# Reshaping a nanobody against a phosphopantetheine attachment site

The target, a phosphopantetheine attachment site from Oscillospiraceae: MVNKDIEIIIEKVKEIIVDVADFELNVNDIQNGKDSIKNLGLNSLGIIRMLVGIEKEFDVEIDLEETESDILASVEQLSLHILNLKHDL

The starting binder, a 119-residue nanobody: QVQLQESGGGLVQAGGSLRLSCAASGSNFKILAMGWYRQAPGKLRELVAAIILGVLIMYADSVKGRFTISRDNAKNTVYLQMNSLKAEDTAVYYCNAVVRRRGEIEEYWGQGTQVTVSS

Predicted structure:
Amino acid sequence: MVNKDIEIIIEKVKEIIVDVADFELNVNDIQNGKDSIKNLGLNSLGIIRMLVGIEKEFDVEIDLEETESDILASVEQLSLHILNLKHDL
Amino acid sequence: QVQLQESGGGLVQAGGSLRLSCAASGSNFKILAMGWYRQAPGKLRELVAAIILGVLIMYADSVKGRFTISRDNAKNTVYLQMNSLKAEDTAVYYCNAVVRRRGEIEEYWGQGTQVTVSS
């Protein structure tokens, strides 16, 4: 099953990551799966700017205290969380 | 402005422990993240541990299980308990804070404190 909404979110998330990175990074080089965000080497500033950028782009609120899963484990997990917030599921 | 004051570094035998402290002071700021980075000679500065948005805790794989980051929100202070120290932990340790100040996100660094682990 192709989830068109998740693919759109993944692309936007990768664009935000590229925008907040303080090193050269290309959207096409960012993987979706396990440890894909961790392996990028973002510092604390980058992670905060990424989360703020996501909240603005998707008009959602990310509450790390209420999330029991590691949404920063991968681009895919973060994007799934955003999708769920947009659908209020 | 925001100032970061580090303490607790020094010389310690391998297997020993140290506790680093870093206090943030200044006016009109809110802590978004605090943590510790380290830099050994000839190497890039690397993350050791951070607390982000009060709940997300990150550790470098090389220190997981040995180092514990904690904070005292009332004092805007972060601590790094370093146990089972190894020679490879020798580095200058820098406190880092990311704050919101007057609607802007700003990053501050301490001056660094030397940690030297001898055998």

The site centers on the target's helical S44, L45, I47, I48 and V52, with L64 and E65 on another helical stretch. Initially, the binder's CDR1 meets I48, CDR2 reaches from S44 to E65, and CDR3 lies along S44, L45, I48 and V52. Binder framework residue Y37 hydrogen-bonds to target S44. Numbering is sequential along each chain.

All structures and binding outcomes here are computed, and none is measured. Each step modifies the template, meaning the best design so far, and is compared with it.

## 1. V55R, L56F and I105V

Problem: Do V55R, L56F and I105V help or harm binding?

Solution: They help, in the prediction. In CDR2, V55 lies against target L64 and E65, whereas R55 hydrogen-bonds to the backbone of target T67. L56 only grazes target I47 and L72, while the broader F56 rests against K38 and L72. In CDR3, the shortened residue 105 moves its contact from target V52 to I48.

The ring plausibly fills space that leucine leaves open, though no substitution can take sole credit. All three enter the template.

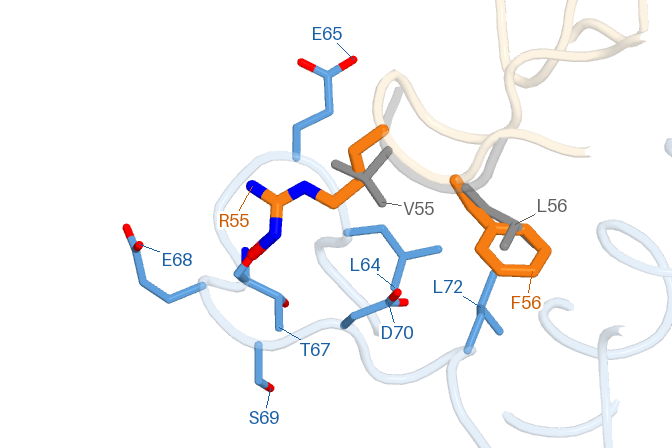
V55R and L56F near target L64, E65, T67 and L72, with the old binder laid onto the new pose (old side chains gray, new ones orange, target residues blue). Here and below, any dashes link polar atoms that lie close in one sampled model; the discussion ignores those that don't recur across predictions.

## 2. I52L and E107I

Problem: How do I52L and E107I change affinity?

Solution: They probably lower it. In CDR2, leucine keeps isoleucine's contacts with target I47 and I48 and adds S44. In CDR3, I107 meets target L45 as glutamate does. Other contacts form, but binder V98 loses target S44 and binder V105 loses target I48. This loosening of CDR3 may outweigh the gains, and the template stays.

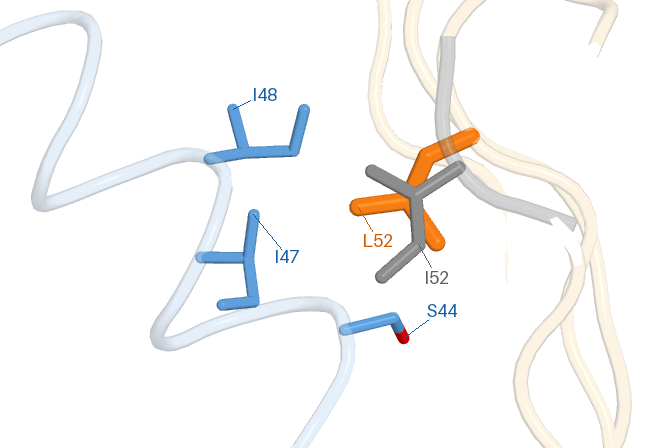
I52L beside target S44, I47 and I48.

## 3. G54P

Problem: What effect does G54P have on affinity?

Solution: Predicted affinity increases. Glycine at this CDR2 position makes no lasting contact, whereas proline settles against target L64 and E65. Binder L53 gives up its packing with target I48 and L64, and binder M58 gains I47. Proline offers a nonpolar ring and restricts the backbone, so it may both cover L64 and steady the loop. G54P is carried forward.

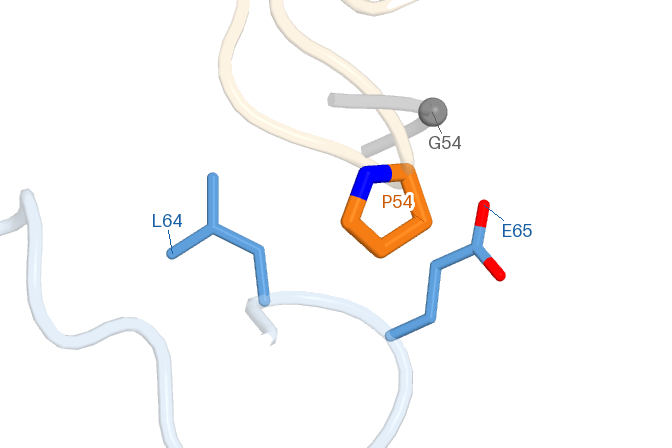
G54P beside target L64 and E65.

## 4. E107R

Problem: Would skipping E107R mean missing a better binder?

Solution: No, predicted binding declines sharply. The CDR3 glutamate lies against target L45, and with arginine the binder cannot be placed reliably. The reversed charge or longer side chain may be responsible, but a contact with leucine does not explain so large a loss. E107 stays.

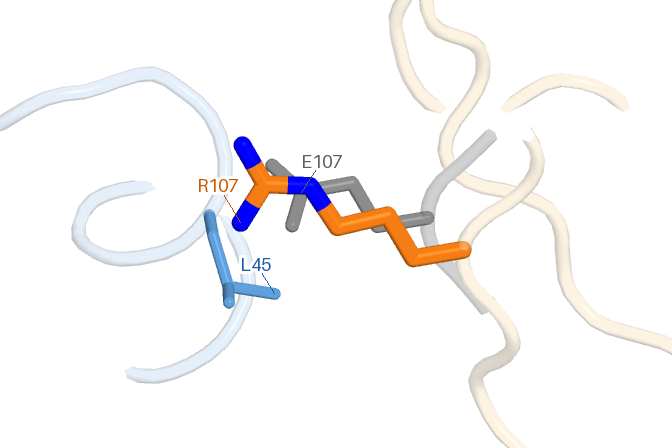
E107R near target L45.

## 5. L32V, A33M and M58T

Problem: What should we expect from L32V, A33M and M58T?

Solution: Probably much weaker binding. In the template, CDR1 residues L32 and A33 both touch target I48, and CDR2 residue M58 touches I47. The variant has no dependable docking geometry. Methionine could crowd the space alanine occupies, or threonine could be too short at 58, but the effects cannot be separated. None is kept.

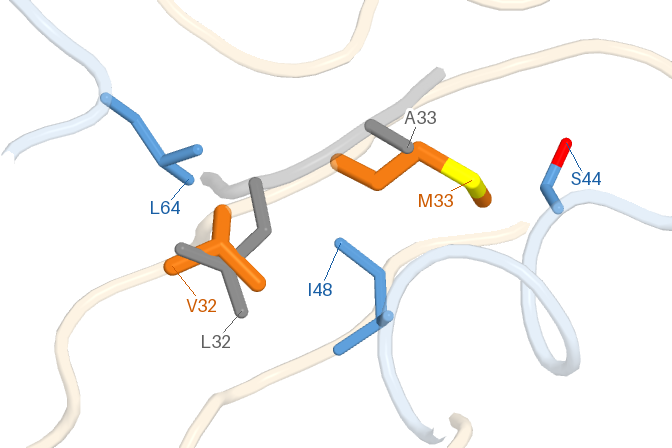
A33M and L32V near target S44, I48 and L64.

## 6. P54L, F56I and N96G

Problem: Does binding rise after P54L, F56I and N96G?

Solution: No, it is predicted to fall steeply, and the complex becomes uncertain. The substitutions remove the CDR2 proline against target L64 and E65, the aromatic ring against K38 and L72, and a CDR3 asparagine that brushes S44. Losing both rings may leave CDR2 looser and less well fitted. The template is unchanged.

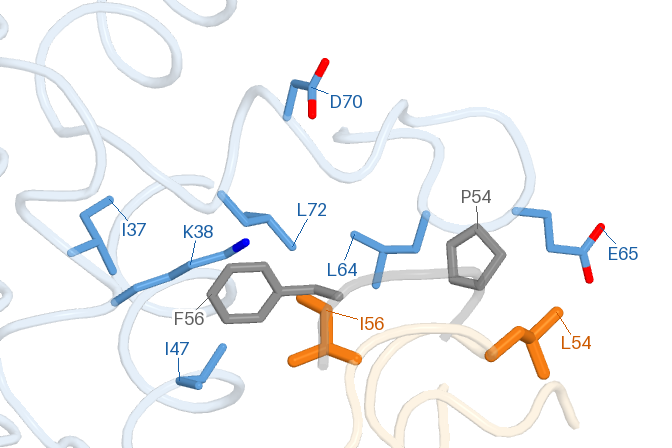
F56I and P54L near target K38, L64, E65 and L72.

## 7. L53W

Problem: Does L53W help or harm binding?

Solution: Neither, really, according to the prediction. This CDR2 leucine only skims target L64, and tryptophan only skims L64 and E65. A large ring apparently adds little when it has so little surface to lie against. L53 stays.

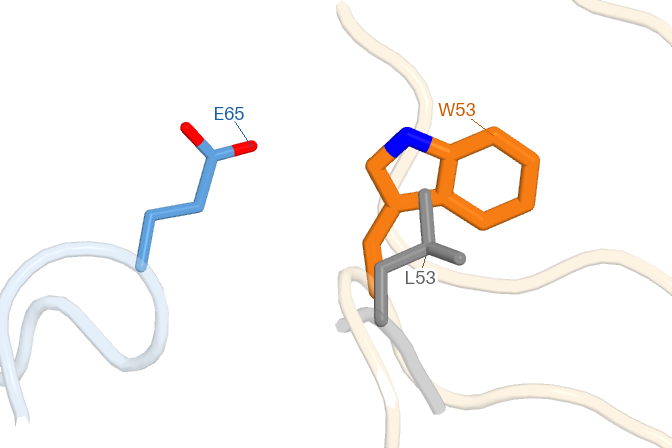
L53W near target E65.

## 8. I52K and L53S

Problem: How do I52K and L53S change affinity?

Solution: They probably lower it greatly. Binder I52 sits against target S44 and I47, while L53 has just a glancing contact with L64. With both CDR2 residues polar, no convincing complex emerges. Burying lysine's charge beside target I47 is a likely cost, although serine may contribute. Both are discarded.

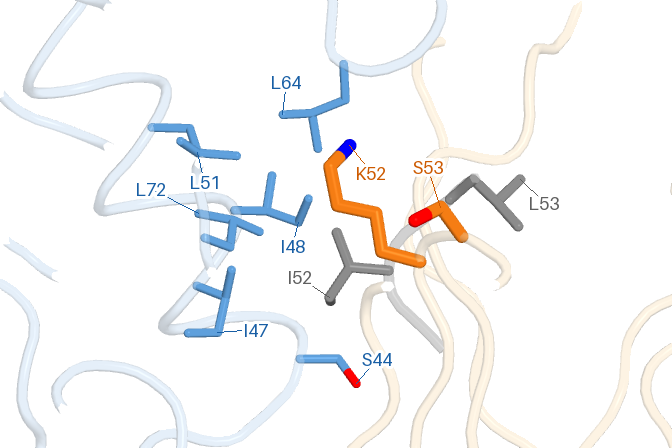
I52K and L53S near target S44, I47, I48 and L64, with the variant laid onto the earlier design's pose.

## 9. M58L

Problem: What effect does M58L have on affinity?

Solution: Computed affinity increases. Methionine at this CDR2 position contacts target I47, whereas leucine lies against K38 and N43. Binder F56 now also reaches target I37 and I47, though binder Y37 loses its hydrogen bond to the S44 backbone.

The shorter, branched leucine may let the neighboring ring seat more fully, so part of the benefit could be indirect. M58L joins the template.

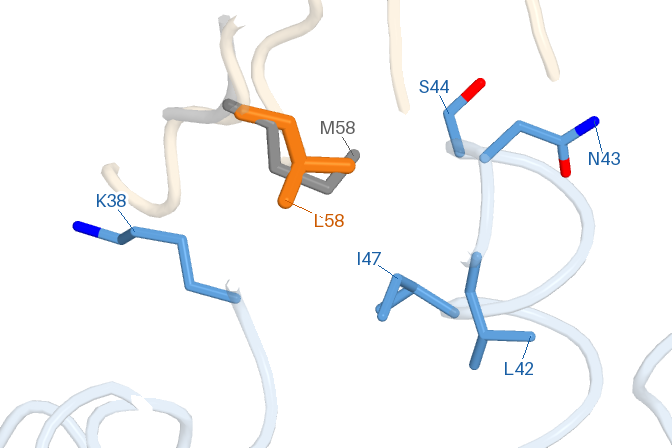
M58L among target K38, L42, N43, S44 and I47.

## 10. F56Y and V98W

Problem: Would leaving out F56Y and V98W mean missing a better binder?

Solution: No, binding is predicted to be far weaker, with no trustworthy placement. Binder F56 nestles among target I37, K38, I47 and L72, and CDR3 residue V98 fits against S44, L45 and I48. Tyrosine brings a hydroxyl into largely nonpolar surroundings, and tryptophan needs much more room than valine. Either could spoil the fit, and neither is kept.

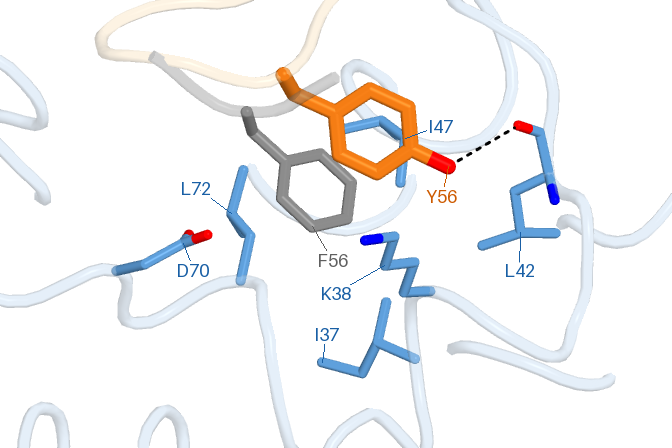
F56Y near target I37, K38, I47 and L72.

## 11. A50V

Problem: What should we expect from A50V?

Solution: Probably unchanged binding. In CDR2, valine turns alanine's faint touch on target S44 into a firmer contact, and binder Y37 regains its bond to the S44 backbone. However, binder F56 loses target I47. The gains and loss seem to cancel, so A50 stays.

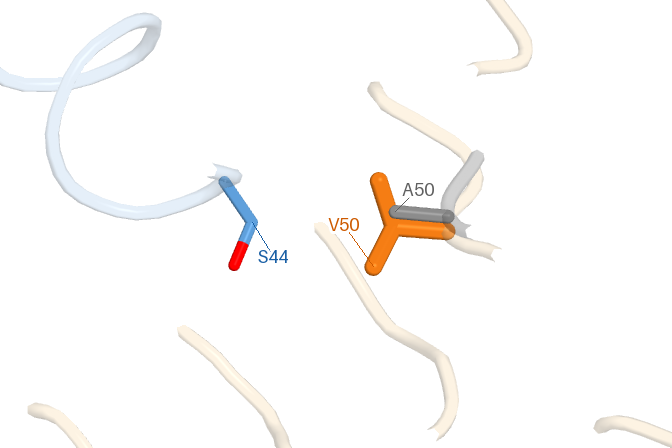
A50V beside target S44.

## 12. L32V, I52Y and L58Y

Problem: Does binding rise after L32V, I52Y and L58Y?

Solution: No, predicted binding falls heavily, and the binder's position is unresolved. In the template, binder L32 meets target I48, I52 meets S44 and I47, and L58 meets K38 and N43. Two bulky tyrosines may overfill the space under CDR2, though no single cause is isolated. The template stands.

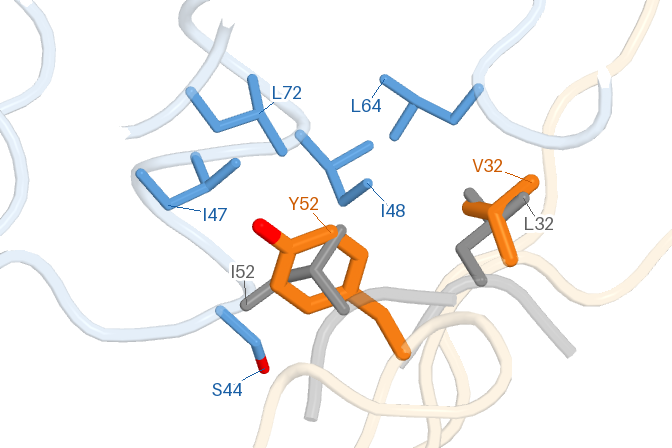
I52Y and L32V near target S44, I47 and I48.

## 13. K30I and F56L

Problem: Do K30I and F56L help or harm binding?

Solution: They harm it badly, in the prediction. CDR1 residue K30 only brushes target E65, and isoleucine makes no persistent contact. At binder position 56, leucine gives up the ring's packing against target I37, K38, I47 and L72, merely grazing I47 and S69. Binder N96 also loses a hydrogen bond to target S44.

The missing ring is the likelier cause, given how much contact goes with it. Neither substitution is kept.

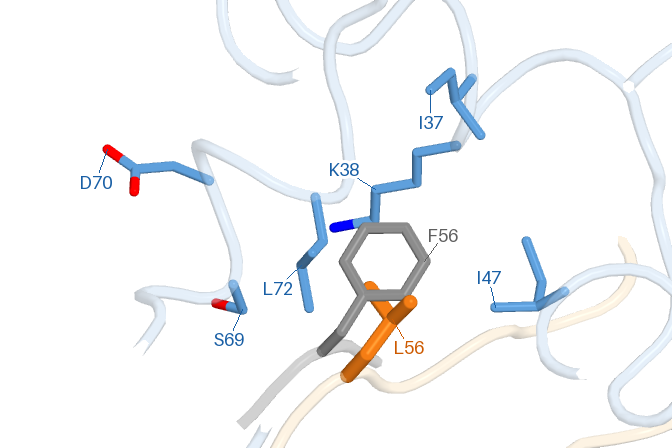
F56L near target I37, K38, I47, S69 and L72.

## 14. I52T

Problem: How does I52T change affinity?

Solution: It probably lowers it a great deal. Binder I52 fits against target S44 and I47, and threonine yields no reliable complex. Threonine keeps the branching near the backbone but is smaller and carries a hydroxyl. This lone substitution suggests that the position needs nonpolar surface against I47. The isoleucine stays.

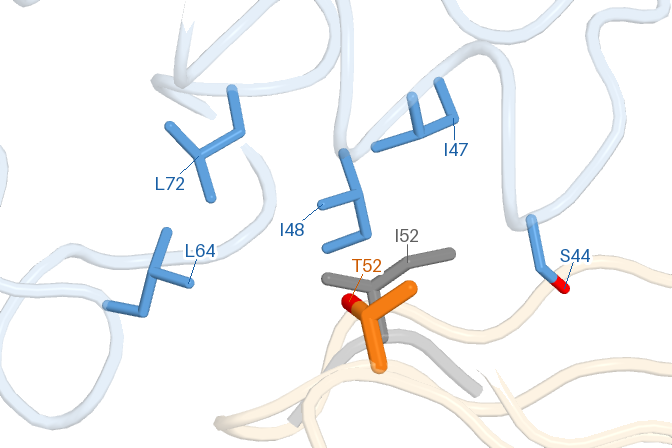
I52T near target S44, I47 and I48.

## 15. R55S and F56I

Problem: What effect do R55S and F56I have on affinity?

Solution: Predicted affinity decreases sharply, and the docking becomes doubtful. Binder R55 now makes only light contact with target L64, T67 and S69, while F56 is surrounded by I37, K38, I47 and L72. Isoleucine probably cannot cover the same area as the ring, although losing arginine may also matter. The template is retained.

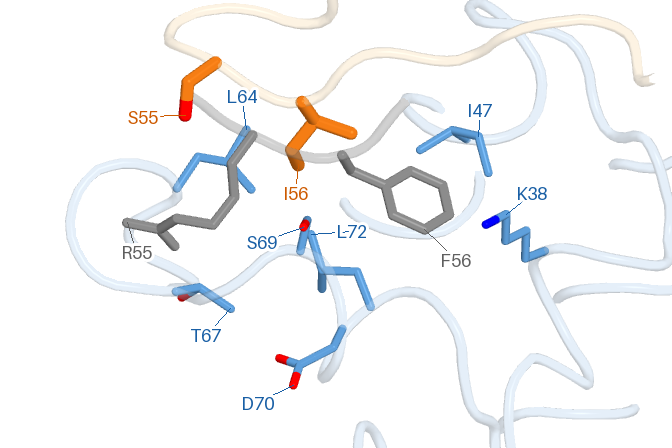
F56I and R55S near target K38, I47, T67 and L72.

## 16. I57L

Problem: Would passing over I57L mean missing a better binder?

Solution: No, it is predicted to bind about the same. Either side chain at this CDR2 position only grazes target K38, which may be why the branching matters little. Binder F56 loses its contact with target I47 without an evident cost. I57 stays.

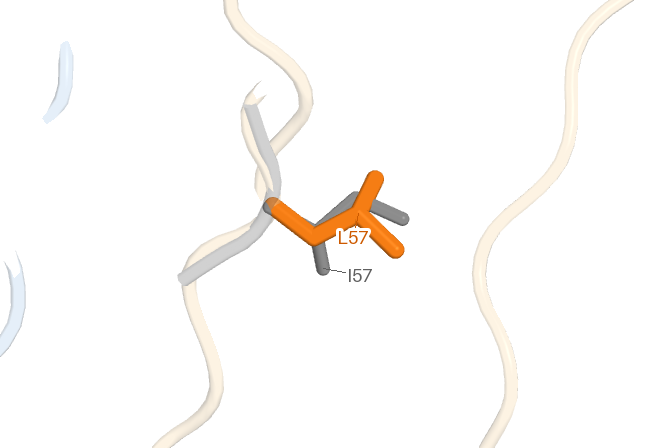
I57L, with no target residue close enough to be drawn.

## 17. R55F and E107F

Problem: What should we expect from R55F and E107F?

Solution: Probably much weaker binding. F55 loses arginine's light contacts with target L64, T67 and S69, while F107 presses on target L45 more firmly than glutamate does. New contacts appear, including a salt bridge from binder K30 to target D63. Meanwhile, binder L58, N96 and V98 lose contacts with target K38, S44 and L45, respectively.

The ring at 107 may displace V98 from L45, though these exchanges do not clearly explain the size of the drop. Both substitutions are set aside.

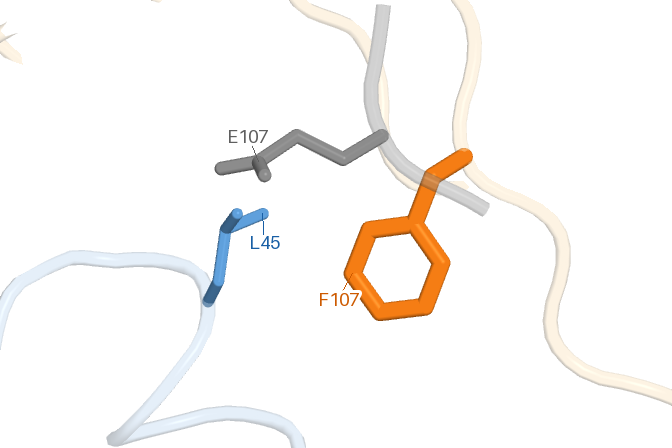
E107F beside target L45.

## 18. L32V and I52V

Problem: Does binding rise after L32V and I52V?

Solution: Yes, it is predicted to rise. Binder V32 still meets target I48, and binder V52 still meets target S44 and I47. Binder Y37 trades packing against target N43 for a hydrogen bond to it, while binder N96 loses its bond to S44.

The smaller side chains may let the surfaces settle together, though neither substitution is tested alone. Valine is about the size of threonine, which points to polarity as the trouble in step 14. The result also suggests that the accompanying substitutions drive the losses seen with L32V in steps 5 and 12. Both valines are kept.

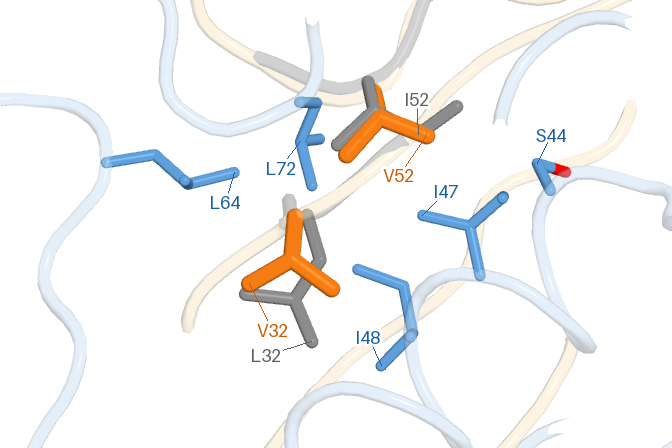
I52V and L32V near target S44, I47 and I48.

## The final design

The best design comes from step 18: QVQLQESGGGLVQAGGSLRLSCAASGSNFKIVAMGWYRQAPGKLRELVAAIVLPRFILYADSVKGRFTISRDNAKNTVYLQMNSLKAEDTAVYYCNAVVRRRGEVEEYWGQGTQVTVSS

It carries L32V, I52V, G54P, V55R, L56F, M58L and I105V. Its predicted binding is far better than the starting nanobody's, with moderate confidence in the modelled interface.

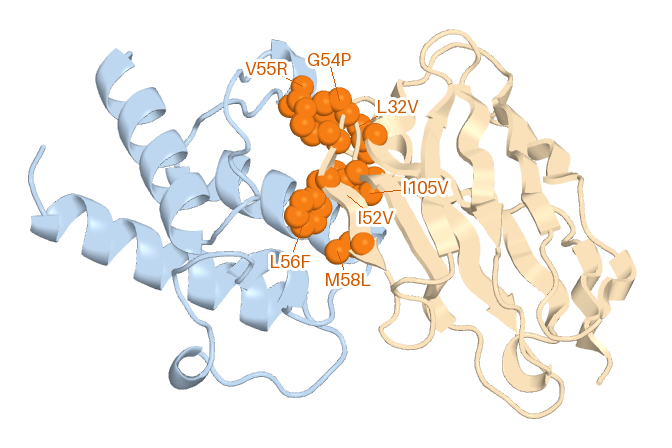
The final complex, with the target pale blue, the binder pale orange and side chains that differ from the start as orange spheres.

## What this target wants

The predictions favor compact, nonpolar side chains against the helix bearing target I47 and I48. Binder valines at 32, 98 and 105 gather around I48, and valine at 52 covers target S44 and I47. In CDR2, the predictions also favor proline at 54 against target L64 and E65, phenylalanine at 56 among I37, K38, I47 and L72, and leucine at 58 beside K38 and N43.

Polar contacts complete the modelled interface. Binder Y37 hydrogen-bonds to target N43, and binder R100 lies across target I48 and V52 while forming a salt bridge with E55, though neither is varied here.

The clearest things to avoid are threonine at binder position 52 and arginine in place of E107, beside target L45, since each alone causes a large predicted loss. Every variant that replaces F56 or puts a bulky aromatic at 52, 58 or 98 also fares badly, though always alongside other substitutions. The changes tried singly at 50, 53 and 57 make little predicted difference.